Interviewer: What is the target, and where does the binder sit?

Designer: It is a bacterial DUF4252 domain-containing protein. The site is a mostly helical surface mixing hydrophobic, polar and charged residues, and a 64-residue minibinder lays two helices against it.

Interviewer: The target sequence is: MKKAVLILLILIANFSFSQSINDDKTSVTNFIKRMYNSAPFEGVKVIDDYDHQYFISVLSLEKGKYSNEAMMNRVAQVKGQSQANIFFNGSTISSDLVIKTTETKSNDNPNATVEIIESIKENAMGFVKSMELLTNFDNTDGKRMVFIFYKEIIKN

The starting binder is: NESEEAEELFEAFLEKIEEAFEKIKAASGSKGESEINKEYEEVFDKMMPKYDEEFLERFGRRRQ

Folding the sequences together gives this model.
Amino acid sequence: MKKAVLILLILIANFSFSQSINDDKTSVTNFIKRMYNSAPFEGVKVIDDYDHQYFISVLSLEKGKYSNEAMMNRVAQVKGQSQANIFFNGSTISSDLVIKTTETKSNDNPNATVEIIESIKENAMGFVKSMELLTNFDNTDGKRMVFIFYKEIIKN
Amino acid sequence: NESEEAEELFEAFLEKIEEAFEKIKAASGSKGESEINKEYEEVFDKMMPKYDEEFLERFGRRRQ
């Protein structure tokens, strides 16, 4: 009796945690897509989504230039990494780097994000090489493929 | 400025990669997609370390 109730509580907790992780990635992906579709951009940003911060690199490629999907994906990866490397090896962090998904966060500390970025610059290539594809999608006219690469920024 | 120089280095590297890809595509004939993809990966494997090394040498922050 008591063992069965404990097992059920553990299962409920694990399901809720798993659902929250998937919802966070889906939510931030949808936010970035809406932001891109509203005002297309290329380059790097930091998405501040509640307790998670994501470094992203956004680019697009002409689909007609690449008849092979594997080739297009490799070029996208290299370009996404190049944009991030150029950013991390630059000297200036602009005030529009960080994009918040909500305006009402009580635990927000923008200096912490800047400090994390500065620490990444000490070994930027390692960080950049570990970025993953978040999503890809056709642009509005369908002639370009948009790629979003990302990595979660983790406080030390 | 250094940011423009870093962009120029990447664009030169990409041009070399794309030139190699066009040669592979032109020579592909009756080759299967798996063999062509292996040739693309070989181009990246040969050229990426050289580009990464040059980028770090010219623009890396841990260098004096």

How are its mutants judged?

Designer: Each is compared with the template, the best design so far. Every verdict comes from scoring a predicted interface, so neither structures nor outcomes are measured.

Interviewer: What does E2M do?

Designer: It is predicted to stabilize the complex and becomes the template. In helix 1, the glutamate has no lasting target contact, whereas methionine rests against target N89, probably extending the buried surface.

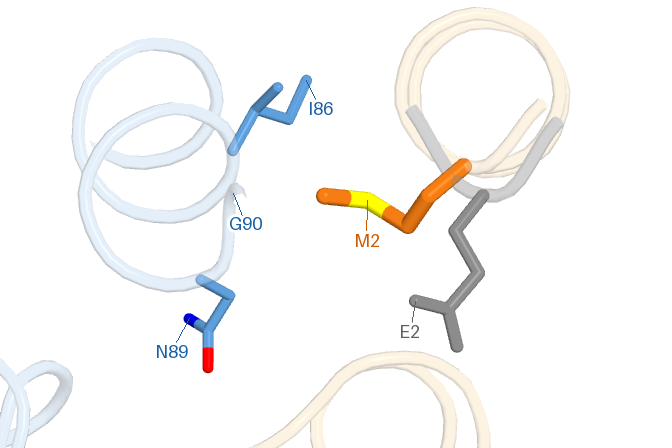
E2M near target I86, N89 and G90, with the old side chain gray, the new one orange and target residues blue. Each close-up shows one of several predicted models, with close polar atoms joined by dashes; the text goes by what most predictions agree on, which may be fewer bonds.

Interviewer: And L56H?

Designer: The predicted effect is strongly negative. This helix 2 leucine lies against target M125, and the mutant has no reliable placement. Polar histidine may be a poor partner for methionine.

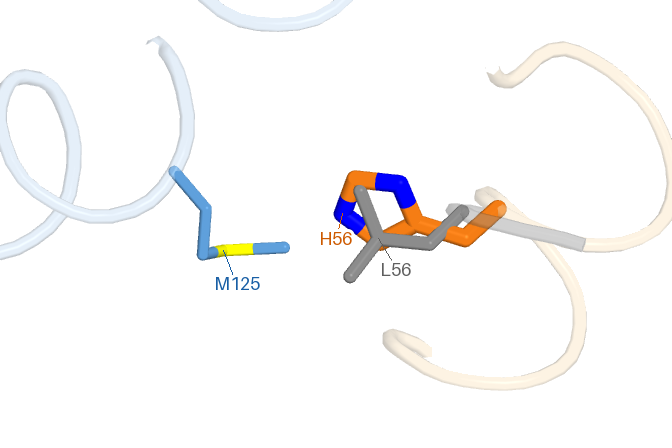
L56H with target M125.

Interviewer: What about M48Y?

Designer: It scores far below the template. Methionine in helix 2 covers target V78, and with tyrosine the docking becomes uncertain. A rigid ring may not fit where a flexible chain does.

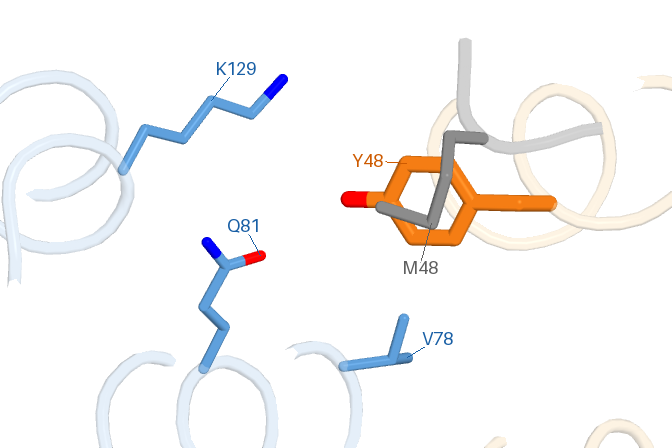
M48Y with target V78, Q81 and K129.

Interviewer: How does F59T fare?

Designer: It is expected to reduce affinity sharply. The helix 2 phenylalanine only grazes target N89, so direct contacts hardly explain why the mutant lacks a dependable pose.

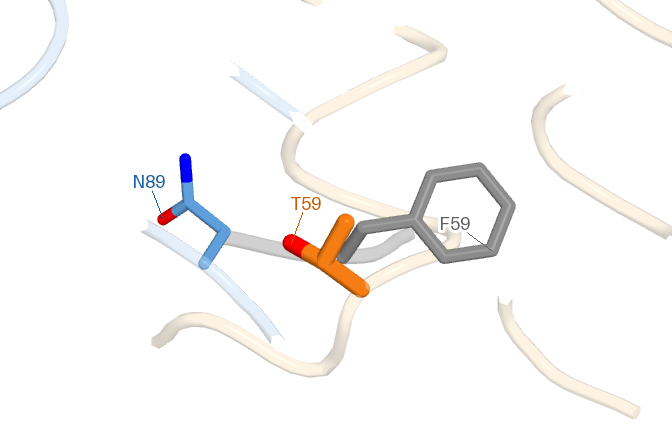
F59T beside target N89.

Interviewer: And E33K?

Designer: That substitution is predicted to be harmful. The glutamate, in helix 2, just brushes target N68, and lysine leaves the binding mode unresolved. Reversing the charge may be unfavorable near this lysine-rich site.

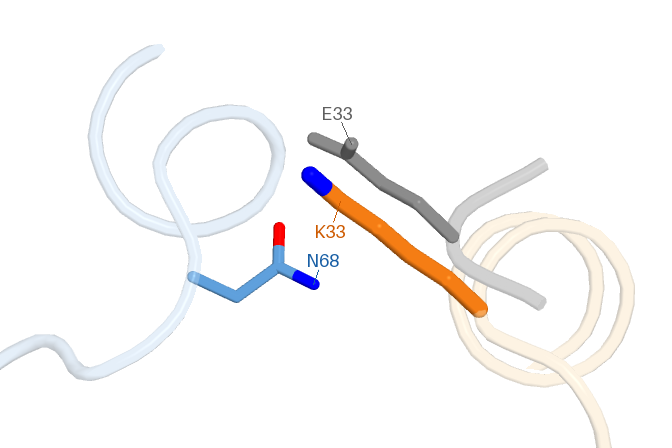
E33K beside target N68.

Interviewer: What happens with F55M?

Designer: It is predicted to destabilize the complex greatly. The helix 2 ring nestles against target N85, I86 and N89, while methionine yields no convincing arrangement. A slender chain probably cannot replace that broad face.

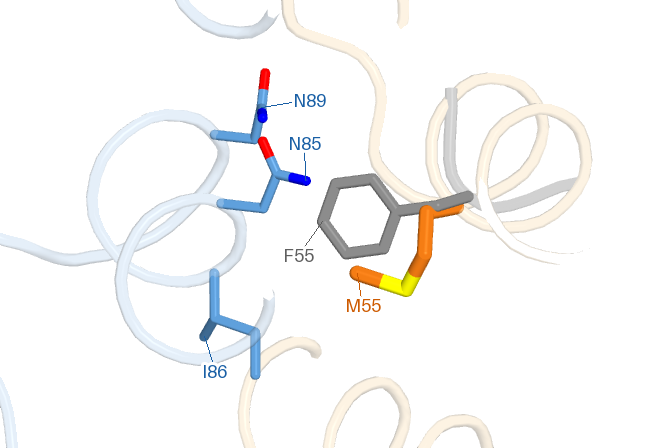
F55M with target N85, I86 and N89.

Interviewer: And R61F?

Designer: This mutant falls far below the template. The loop arginine leans on target K121 and makes a backbone hydrogen bond to target N89. Phenylalanine gives no trustworthy pose, perhaps because it suits these polar surroundings poorly.

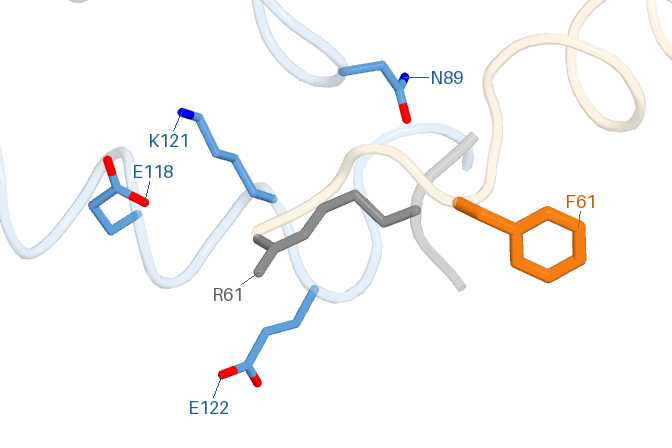
R61F with target N89, E118, K121 and E122.

Interviewer: What about F55P?

Designer: It is predicted to be very harmful. No clear binding mode survives removal of the ring that meets target N85, I86 and N89. Proline may also distort helix 2.

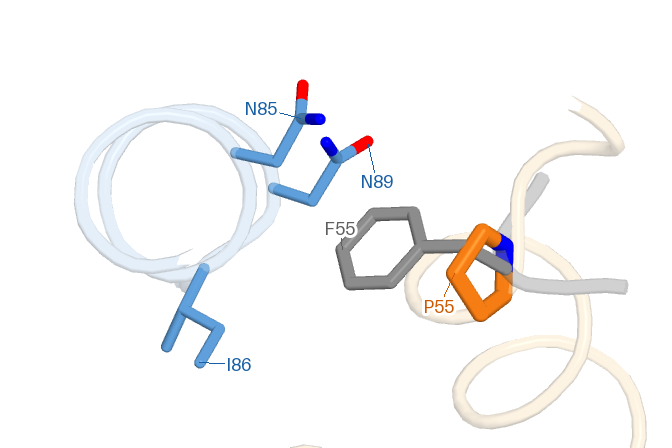
F55P laid onto the earlier design's pose, with target N85, I86 and N89.

Interviewer: How about F44E?

Designer: A large drop in affinity is expected. From helix 2, phenylalanine covers target R74, V75 and V78, and the mutant cannot be placed reliably. Burying a charge beside valines is probably costly, even with arginine nearby.

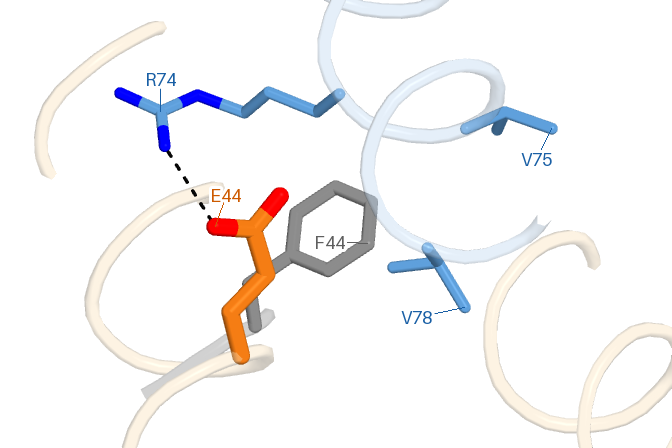
F44E with target R74, V75 and V78.

Interviewer: And E18A?

Designer: Its predicted effect is severely negative. The helix 1 glutamate forms a salt bridge with target K65 and a hydrogen bond with target Y66. Alanine's side chain can make neither, which may explain the uncertain docking.

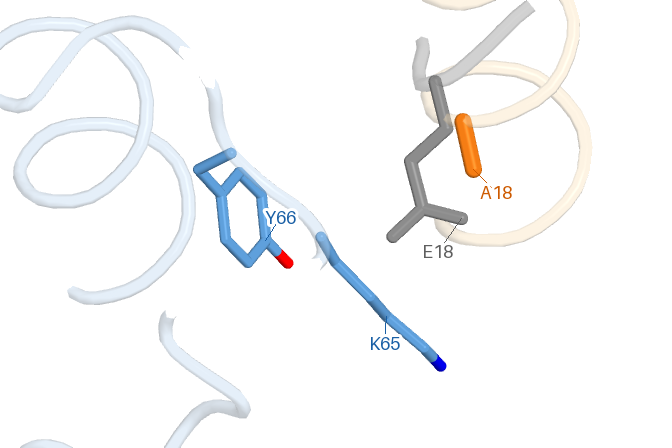
E18A with target K65 and Y66.

Interviewer: What does D52S do?

Designer: It scores far below the template. Aspartate in helix 2 touches target M125 and pairs with the charge of target K129. Neutral serine cannot keep that salt bridge, plausibly why no dependable pose emerges.

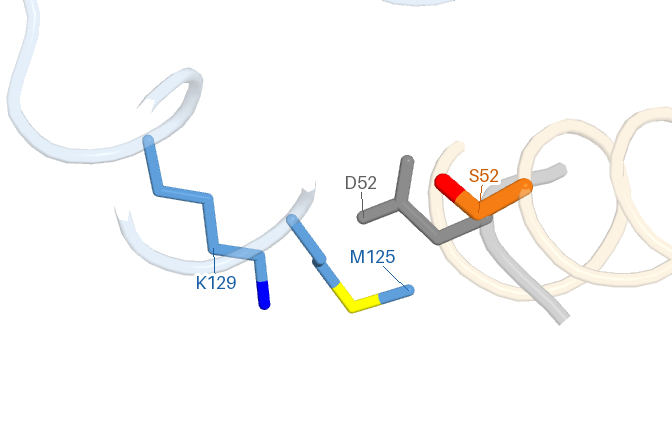
D52S with target M125 and K129.

Interviewer: And F59L?

Designer: It is predicted to destabilize the complex, though less than threonine. The light touch on target N89 again gives way to an unresolved pose. Perhaps the ring supports the binder's own packing, which leucine partly preserves.

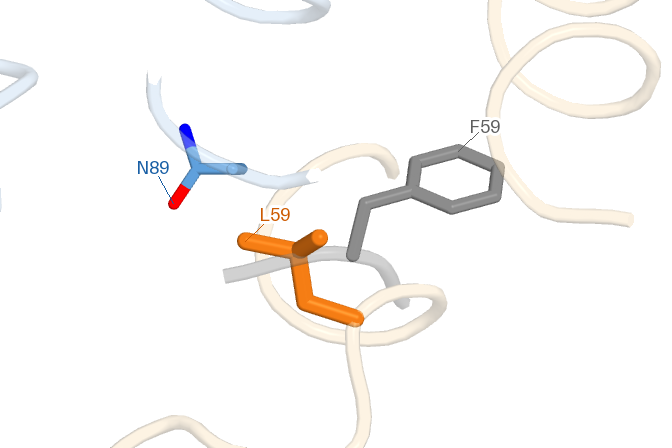
F59L beside target N89.

Interviewer: What about E41N?

Designer: This substitution is expected to enhance affinity, and joins E2M in the template. The helix 2 glutamate lies against target R74 in a salt bridge, whereas asparagine hydrogen-bonds to it. Binder D45 now supplies a salt bridge to R74, and binder M2 reaches target I86. The arginine may be better served by this shared arrangement.

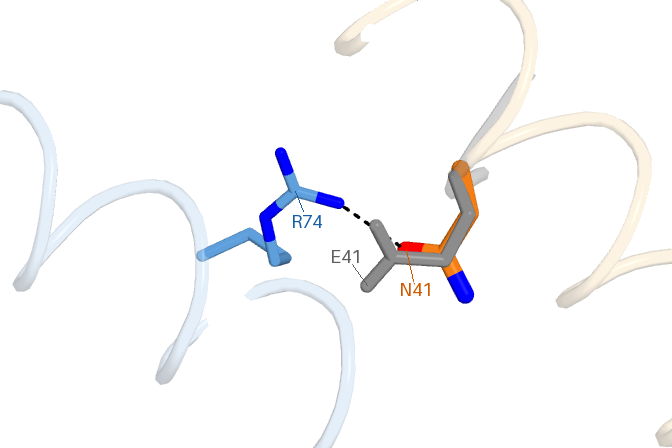
E41N with target R74.

Interviewer: How does E33L fare?

Designer: The predicted effect is strongly negative. Glutamate's glancing contact with target N68 does little to explain the mutant's uncertain placement. Since lysine also loses, the negative charge itself may matter.

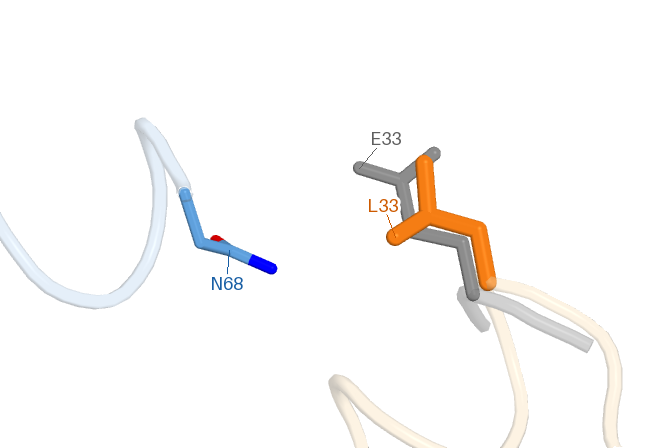
E33L beside target N68.

Interviewer: And F44S?

Designer: It scores below the template. Serine still touches target R74 but gives up V75 and V78, and binder M2 loses target I86. The small polar side chain probably leaves the valines poorly covered.

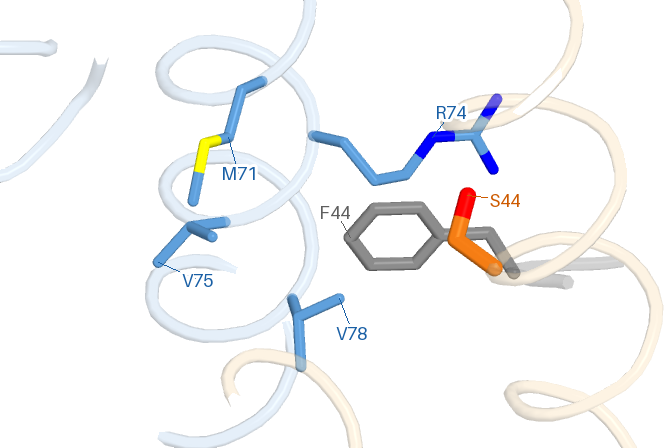
F44S with target M71, R74, V75 and V78.

Interviewer: What does F44E do in the current template?

Designer: It is again predicted to be very harmful. The ring's contacts with target R74, V75 and V78 give way to no credible pose, suggesting that this patch still needs a hydrophobic partner.

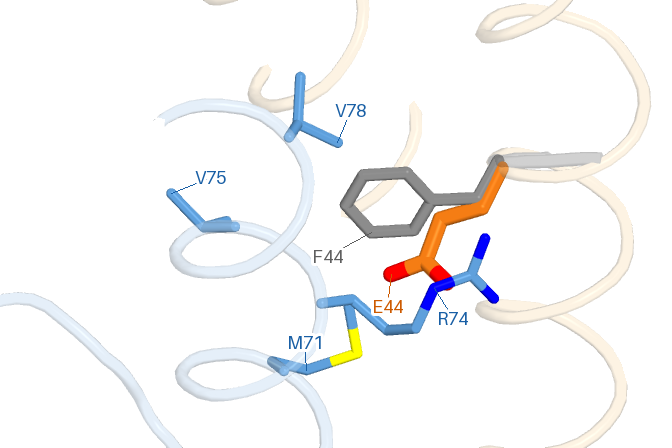
F44E laid onto the earlier design's pose, with target M71, R74, V75 and V78.

Interviewer: And Y40F?

Designer: It is predicted to stabilize the complex greatly, and is carried forward. Tyrosine in helix 2 meets target M71, while phenylalanine also reaches A70 and R74. Removing the hydroxyl may let the ring settle more closely. Elsewhere, binder F21, F44 and D52 gain packing against target N68, Q77 and K129 respectively, although binder Y51 loses its hydrogen bond to target S82.

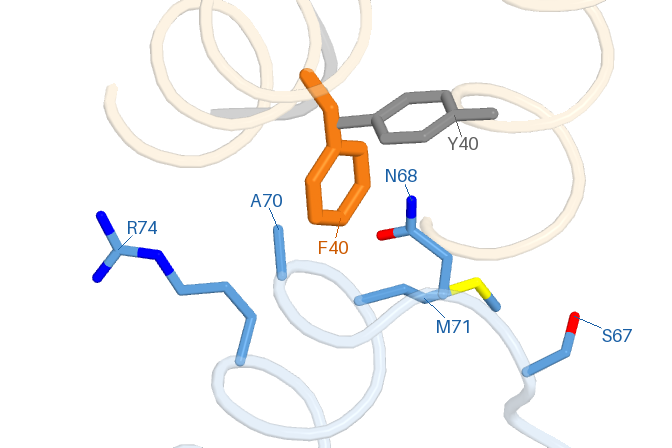
Y40F with target S67, N68, A70, M71 and R74.

Interviewer: What about R63N?

Designer: It is predicted to be harmless, scoring about level with the template, which stays unchanged. Neither side chain at this loop position holds a persistent contact with the target.

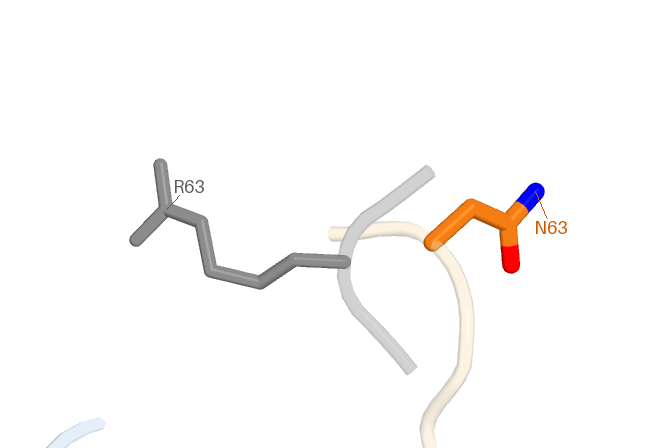
R63N, with the old binder laid onto the new pose and no target residue near enough to draw.

Interviewer: Which design is best overall?

Designer: The one carrying E2M, Y40F and E41N, which scores far above the start and has a confidently predicted interface. Its sequence is: NMSEEAEELFEAFLEKIEEAFEKIKAASGSKGESEINKEFNEVFDKMMPKYDEEFLERFGRRRQ

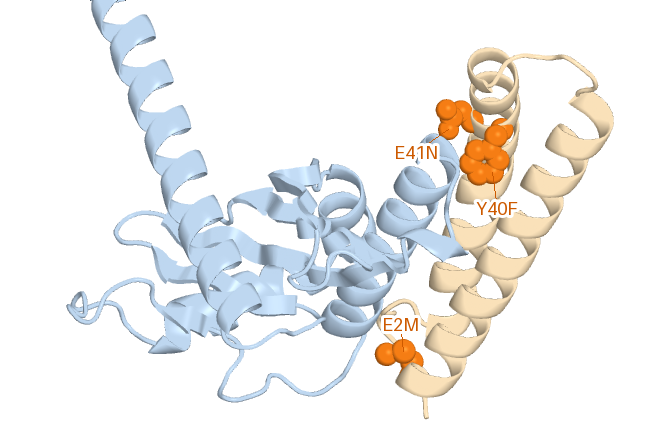
The final complex, with the target pale blue, the binder pale orange and the substituted side chains as orange spheres.

Interviewer: So what does this target want from a binder?

Designer: The predictions favor hydrophobic cover along its helices. Binder F21 and F40 meet target M71, while binder F10, F44 and M48 gather around target V78. Binder M2 and F55 cover target I86, and binder F55 and L56 cover target M125. Among the residues tried, phenylalanine is preferred at 40, 44 and 55, methionine at 2 and 48, and leucine at 56.

Around that core, they favor polar partners: binder N41 and D45 for target R74, binder D52 for target K129, and binder R61 beside target N89 and K121. Glutamate is also preferred to alanine at binder position 18, although in the final model it rests on target M71 instead of pairing with K65.

They argue against charge or polarity at the hydrophobic positions, a bulky ring at 48 and proline at 55. They also favor keeping binder E33 and F59, a reminder that slight contact with the target does not make a residue free to change.